Researcher: The target is a bacterial lumazine-binding protein, possibly a single domain of it. Its site combines a helix, several strands and nearby loops, and the binder is a helical miniprotein of 81 residues.

Target sequence: MTNTTYVQEYHAIVEVLSKYNEGGKKADSTIMRPAFSSQATIFGVDVDNKLTGGPIQGLFDVIDNVFHPSPEAKAAIARIDIVGTAASARIDTDDISGFRFTDFFNLLKVEGKWTVVSKIYHTHPSA

Starting binder: MTLEEIERQLRRAMRFALKLQVEAGIITEEEKEALLGDPDAEAAAEAILEAAEGEELSYLLEMAIEQIKRLLSEYRRAKRQ

Predicted complex (target, then binder):
């Protein structure tokens, strides 16, 4: 049993989410993989308003094959809500391989470590 | 990005999309090789997008198709200059 404060939990979650941001910016899934449960999922709605997604491996494959290093990418963690061993977060990202995203993450503290178990996303229209 | 760099990124995305389209049974290996070898990047990209119309796409292929659409638009703009 740990005696962690909410401030400590907040910063631990920021550290986990930074791996996602860094992996996307460098187009290198090995950087972001530690942020995710192997059982995690990713889903979004495509241009035809149909559900798309599946196992988190799909995200890693997109990062490695579709993205390119984007040193000008900017990300903002817009919200983190923490209750016990559960949390949610929102990240808005600009200029990442030509995309703009809003991502919503659900996290769980599993065996003392915060881990993303679900990501849903919105791809913003091109300018 | 320069026109040359836009085309390089476009062809990278096209190669990946074509691999996935073969795996999904959307196109044949022969069609993939023909499009990979097509010197007309714009025409080849359009063919890849057309083959995907009306198909149920995996997340990975959907993202690759989105990137091709964006890069093709940039390619067309760069060529007009």
């Amino acid at each position: 049993m740990t005696n962690t404060t909410y401030v400590q939990e907040y910063h631990a979650i920021v550290e986990v989410l930074s791996k996602y941001n860094e992996g996307g910016k460098k187009a290198d899934s090995t950087i972001m993989r530690p942020a995710f449960s192997s059982q995690a999922t990713i889903f979004g709605v495509d241009v035809d308003n149909k559900l798309t997604g599946g196992p988190i491996q799909g995200l890693f494959d997109v990062i490695d094959n579709v993205f390119h290093p984007s040193p000008e990418a900017k990300a903002a963690i817009a919200r983190i809500d923490i209750v016990g061993t559960a949390a949610s977060a929102r990240i808005d990202t600009d200029d990442i391989s030509g995309f703009r995203f809003t991502d919503f993450f659900n996290l769980l503290k599993v065996e003392g470590k915060w881990t993303v178990v679900s990501k849903i996303y919105h791809t913003h229209p091109s300018a | 990005m320069t026109l040359e760099e836009i085309e390089r990124q476009l062809r990278r995305a096209m190669r990946f999309a074509l691999k996935l389209q073969v795996e999904a049974g959307i196109i044949t290996e022969e069609e993939k090789e023909a499009l990979l070898g097509d010197p007309d990047a714009e025409a080849a990209a359009e063919a890849i997008l057309e083959a995907a119309e009306g198909e149920e796409l995996s997340y990975l292929l959907e993202m690759a198709i989105e990137q091709i659409k964006r890069l093709l638009s940039e390619y067309r703009r760069a060529k007009r200059q």

Modeller: Every effect described here rests on how a predictive model rates the interface, so both structures and outcomes are computed, not measured. Each variant is compared with the parent sequence, meaning the best design up to that point.

Researcher: What does R12K do, in the binder's first helix?

Modeller: It is predicted to stabilize the complex. Arginine hydrogen-bonds to the backbone of target D64 and N65. Lysine keeps the D64 bond, lies against N65 and reaches the backbone of target F67. Its compact charged tip may fit better where the target helix runs into a loop. K12 joins the parent sequence.

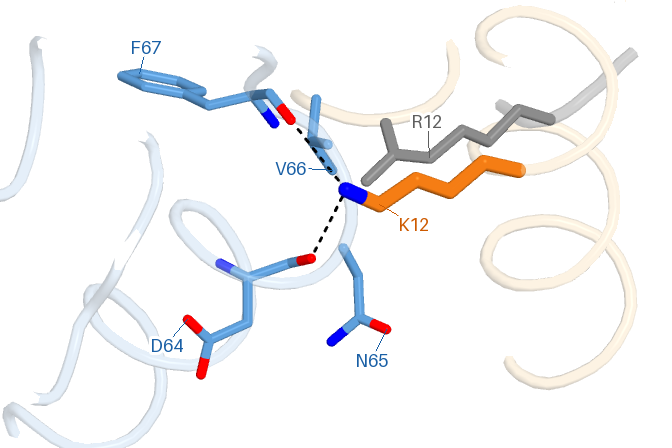
R12K beside target D64, N65, V66 and F67, with the old side chain gray, the new one orange and target residues blue. In every panel, a dashed line is a polar contact in that particular model; the description keeps to bonds found in a majority of the models.

Researcher: And Y59V, in the fourth helix?

Modeller: This variant is predicted to bind much worse. Tyrosine spans target I42, G53, G58, V62 and Y121, with a backbone hydrogen bond to T52. Valine touches only T52, and binder E62 loses its contact with target D46. Valine is probably too short to bridge the target's strands and helix, so Y59 stays.

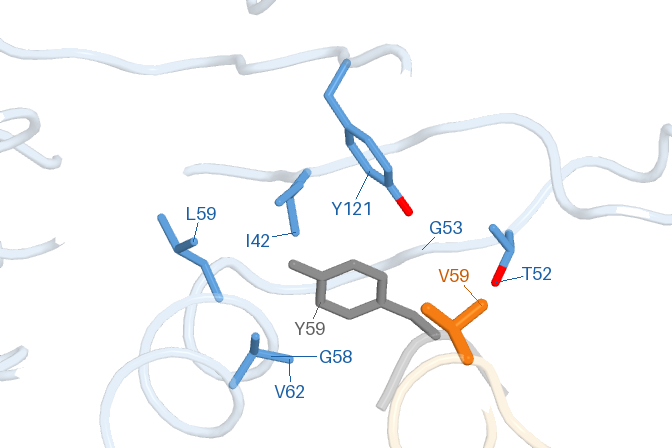
Y59V among target I42, T52, G53, G58, V62 and Y121.

Researcher: What about Q9N, in the first helix?

Modeller: It is expected to enhance affinity greatly. The amide side chain becomes one carbon shorter, but both versions rest against H68 in a target loop, so the contacts do not explain the gain. N9 is carried forward alongside K12.

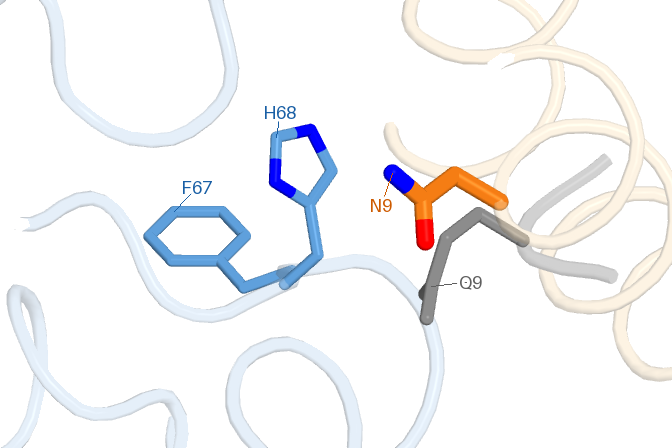
Q9N next to target F67 and H68.

Researcher: With N9 present, what happens on restoring arginine through K12R?

Modeller: The reversal is predicted to destabilize the complex severely. Arginine keeps the backbone bond to target F67 but gives up the bond to D64 and the contact with N65. This agrees with the earlier preference for lysine, which remains in place.

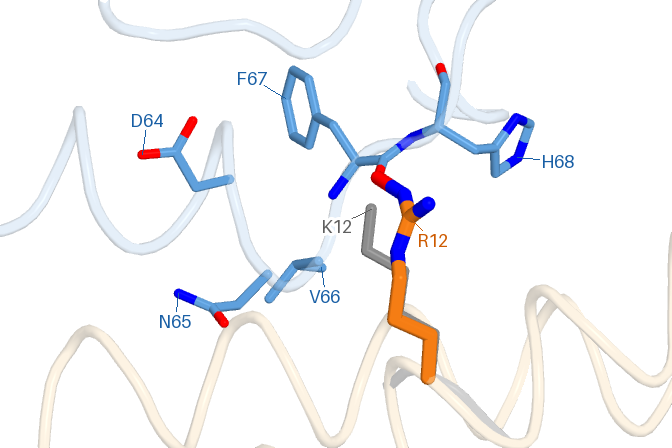
K12R with the target stretch from D64 to H68.

Researcher: How does an aromatic ring fare there, with K12F?

Modeller: Predicted binding is about the same. Phenylalanine lies against target N65 without lysine's bonds to D64 and F67. Those bonds therefore seem replaceable, perhaps because the ring's packing compensates. With no clear gain, the parent sequence keeps lysine.

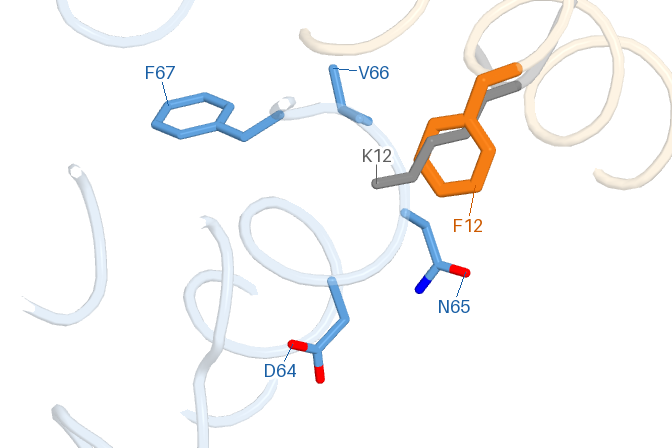
K12F alongside target D64, N65, V66 and F67.

Researcher: What comes of L60P, in the fourth helix?

Modeller: The variant is predicted to bind better. Leucine sits against target G58 and D61, whereas proline only grazes G58 and V62. Meanwhile, binder F16 gains contact with target D61. Proline restricts the backbone and takes up less room, which may let the neighbouring surfaces settle together. The parent sequence now carries N9, K12 and P60.

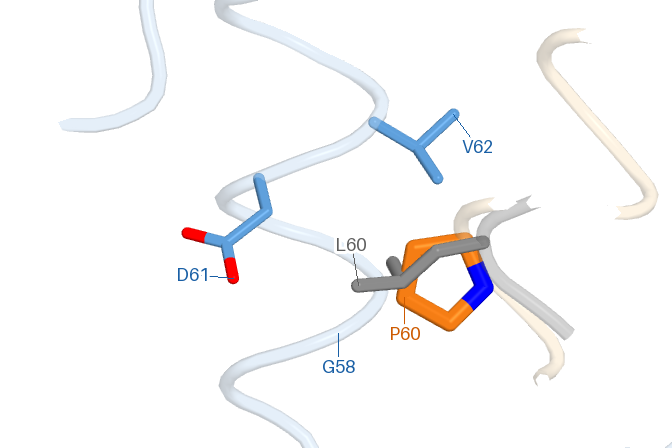
L60P facing target G58, D61 and V62.

Researcher: Back in the first helix, what is the effect of N9F?

Modeller: Expected affinity hardly moves. Phenylalanine meets target H68 just as asparagine does, and its larger surface finds no additional partner. N9 is retained.

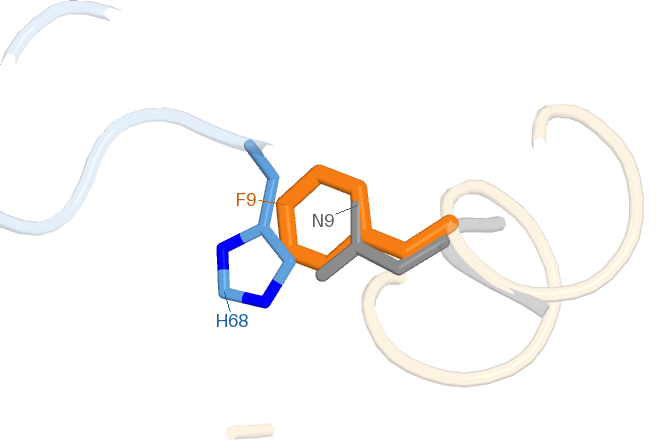
N9F beside target H68.

Researcher: And E62H, along the fourth helix?

Modeller: The predicted stability of the complex is essentially unchanged. Glutamate lies against target D46, and histidine touches both D46 and V47. Removing a negative charge beside an aspartate might seem helpful, but neither that nor the added contact yields a clear benefit. E62 stays.

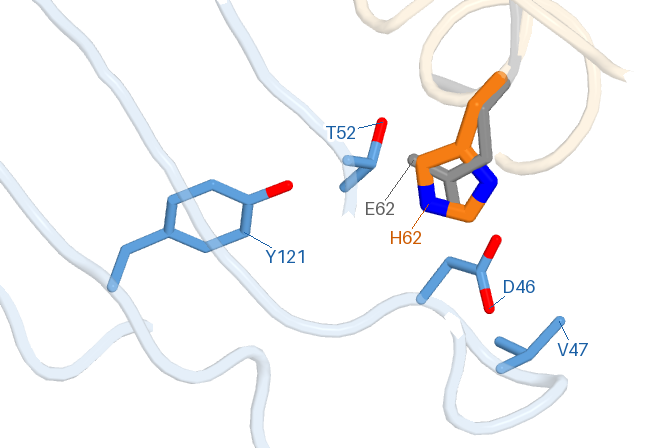
E62H near target D46, V47, T52 and Y121.

Researcher: What does R70A do, farther along that helix?

Modeller: This variant is predicted to bind about as well as the parent sequence. Arginine hydrogen-bonds to the backbone of target S97 and leans on G98 and F99, while alanine has no lasting contact with the target. The arginine's interactions apparently add little net stability, though it is kept.

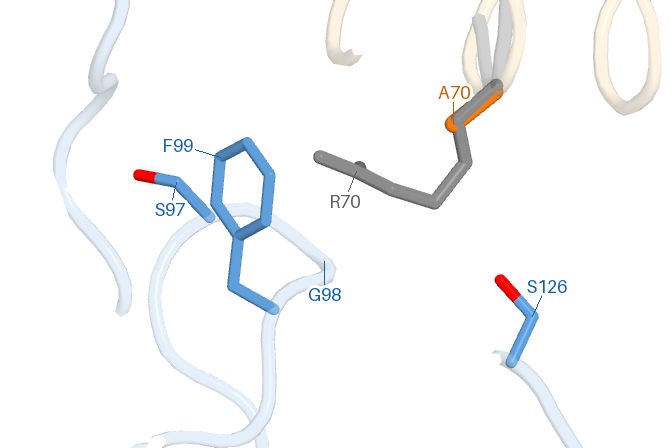
R70A opposite target S97, G98, F99 and S126.

Researcher: How about F16K, in the first helix?

Modeller: It is expected to reduce affinity sharply. Phenylalanine covers D61, N65 and V66 on the target helix. Lysine still touches N65 and V66 and bonds to the backbone of target V66 and F67, but the interface rearranges. Binder N9 loses target H68, and binder K12 loses target D64 and N65.

Binder P60, A64 and E66 gain contacts with target V62, V66 and F99, respectively, without making up the loss. The ring probably helps seat the first helix, and F16 is kept.

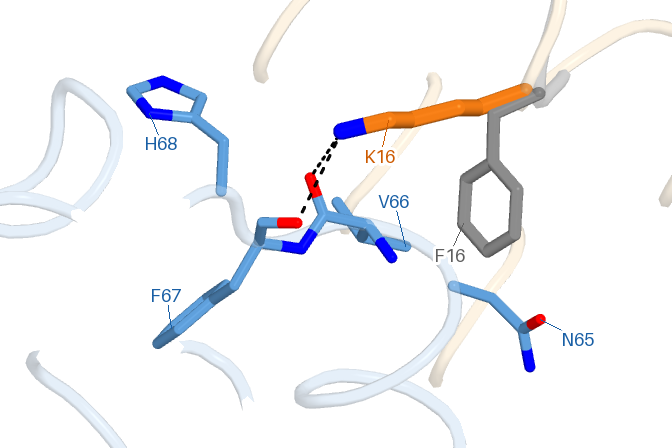
F16K near target N65, V66, F67 and H68, with the old binder superimposed on the new pose.

Researcher: What happens with N9Y?

Modeller: No appreciable change in affinity is expected. Tyrosine contacts target H68, as asparagine and phenylalanine do. The position evidently has room for a ring, which leaves glutamine's poorer showing unexplained. Asparagine remains.

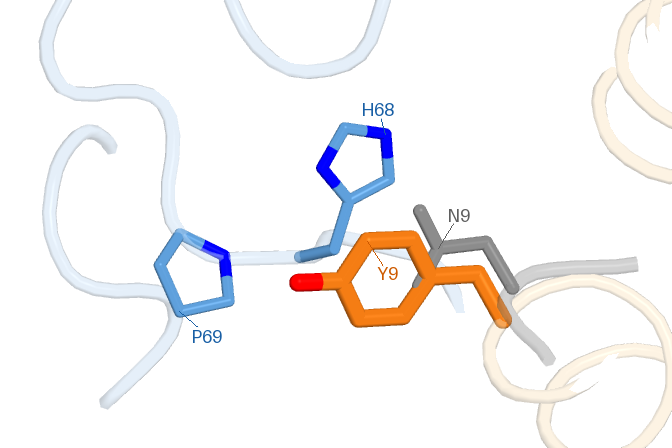
N9Y with target H68 and P69.

Researcher: What about Q67D, in the fourth helix?

Modeller: That substitution is predicted to destabilize the complex substantially. Glutamine bonds to the backbone of target V66 and S97 and nestles against V66 and F99. Aspartate retains only the packing with V66. It is shorter and cannot donate hydrogen bonds to backbone carbonyls, so both reach and charge may count against it. Q67 stays.

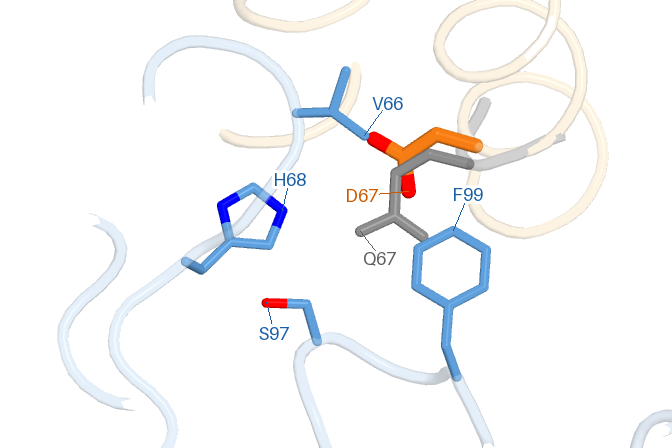
Q67D amid target V66, H68, S97 and F99.

Researcher: And Q67M at the same position?

Modeller: Predicted binding stays roughly level. Methionine gives up glutamine's hydrogen bonds but fits against target V66, F67, S97 and F99. Binder E66 also picks up target F99, while binder R70 bonds to the backbone of target H124 and touches S126. These gains may offset the missing bonds. The parent sequence is unchanged.

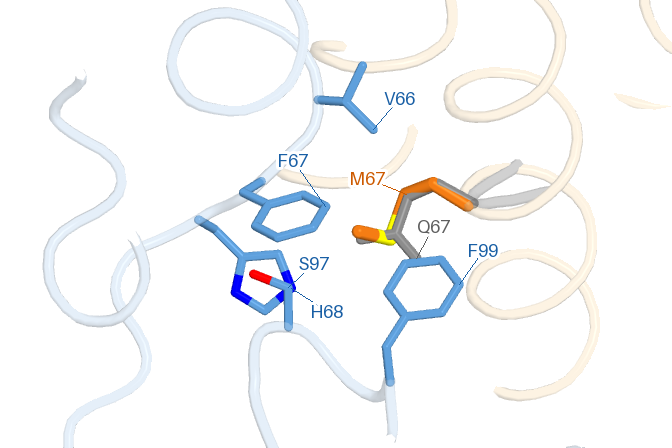
Q67M surrounded by target V66, F67, H68, S97 and F99.

Researcher: What does the neighbouring substitution E66D do?

Modeller: The complex is predicted to be about equally stable. The shorter acid trades target V47 for F99. Binder Y59 gains contact with target L59, and binder R70 bonds to target S126 and the backbone of H124. Added contacts again bring no clear advantage, so E66 is retained.

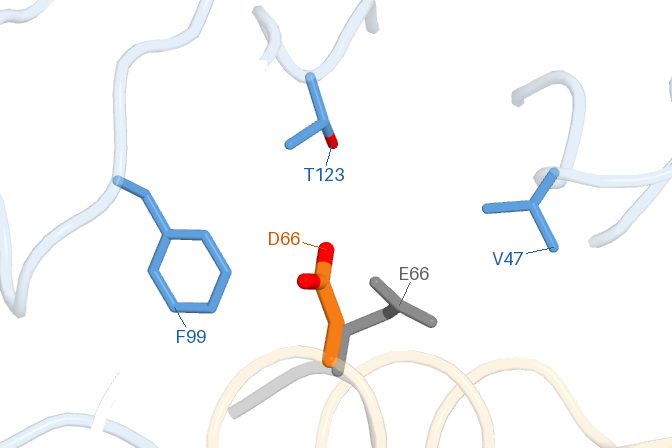
E66D near target V47, F99 and T123.

Researcher: How does Y59I fare?

Modeller: It is predicted to bind far worse. Isoleucine touches target T52 and G53 but loses tyrosine's reach to I42, G58, V62 and Y121, although binder P60 gains contact with target V62. Together with the valine variant, this suggests that hydrophobicity alone cannot replace the long, flat aromatic side chain. Tyrosine stays.

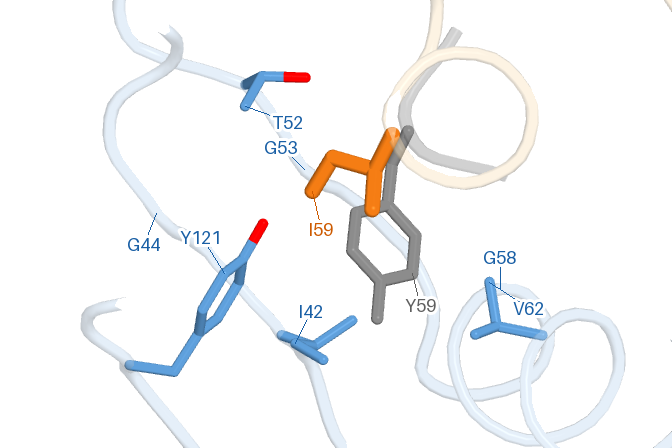
Y59I among target I42, T52, G53, G58, V62 and Y121.

Researcher: What is the effect of Q67E?

Modeller: It is expected to reduce affinity, though less than aspartate does. Glutamate preserves the packing with target V66 and F99 and bonds to target H68, but loses the backbone bonds to V66 and S97. Since it matches glutamine in length, and methionine manages without those bonds, the negative charge is the likely problem. Q67 is kept.

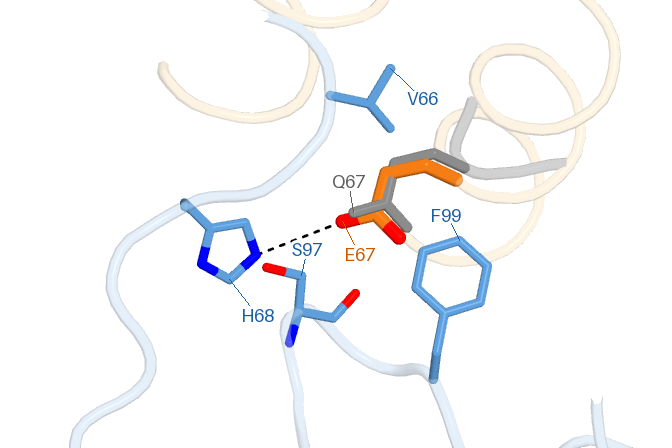
Q67E beside target V66, H68, S97 and F99.

Researcher: And K12I, in the first helix?

Modeller: This substitution is predicted to destabilize the complex. Isoleucine loses the backbone bonds to target D64 and F67 and only brushes N65. Unlike phenylalanine, it seems to offer too little packing in exchange, so lysine remains.

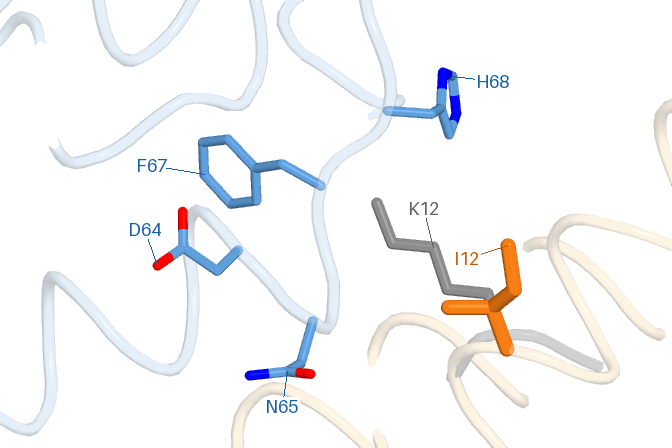
K12I next to target D64, N65, F67 and H68.

Researcher: What comes of R70F?

Modeller: Expected affinity is much the same. Phenylalanine keeps the contact with target G98 but loses F99 and the bond to S97. As with alanine, the result suggests a permissive position, and the parent sequence keeps R70.

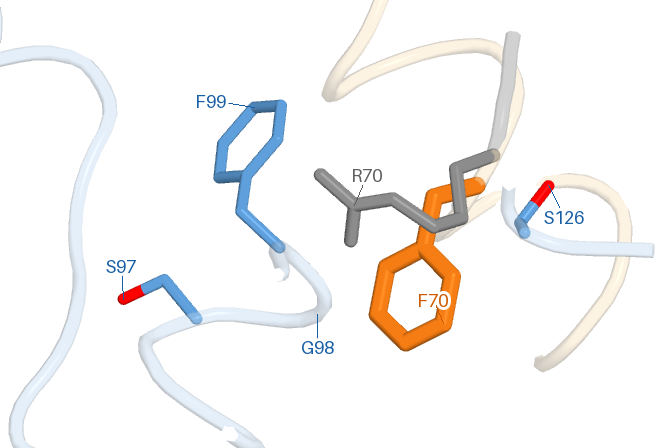
R70F facing target S97, G98, F99 and S126.

Researcher: Which design comes out best overall?

Modeller: The one combining Q9N, R12K and L60P. It is predicted to bind far better than the starting binder, and its interface is modelled with confidence.

Final binder: MTLEEIERNLRKAMRFALKLQVEAGIITEEEKEALLGDPDAEAAAEAILEAAEGEELSYPLEMAIEQIKRLLSEYRRAKRQ

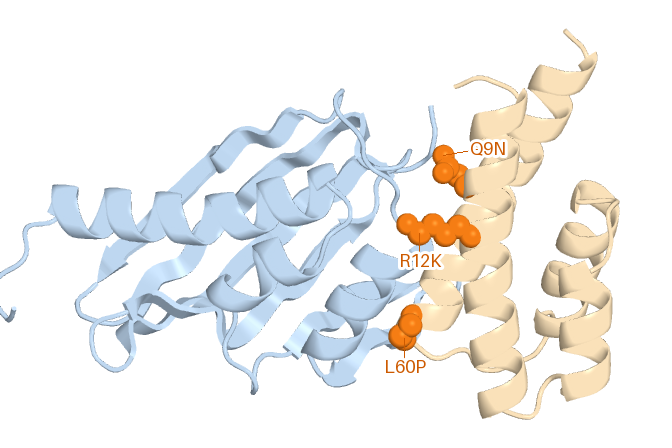
The whole final complex, with the target pale blue, the binder pale orange and the side chains changed by Q9N, R12K and L60P as orange spheres.

Researcher: So what does this target want from a binder?

Modeller: The predictions favor aromatic anchors at binder positions 59 and 16. Y59 bridges the target's strands and helix, while F16 covers target D61, N65 and V66. At binder position 67, they favor a long, uncharged side chain, glutamine or methionine, against target V66 and F99. Binder M63 sits on target V62, F99 and F101, but no variant tests its importance.

At binder position 12, the preference is for lysine bonding to the target backbone, with phenylalanine a comparable alternative. Proline is favored over leucine at 60. At 9, asparagine is strongly favored over glutamine, and aromatic rings do about as well as asparagine. Positions 62, 66 and 70 tolerate the substitutions tried.

For predicted affinity, the things to avoid in the binder are smaller branched residues at 59, lysine at 16, acids at 67, and arginine or isoleucine at 12.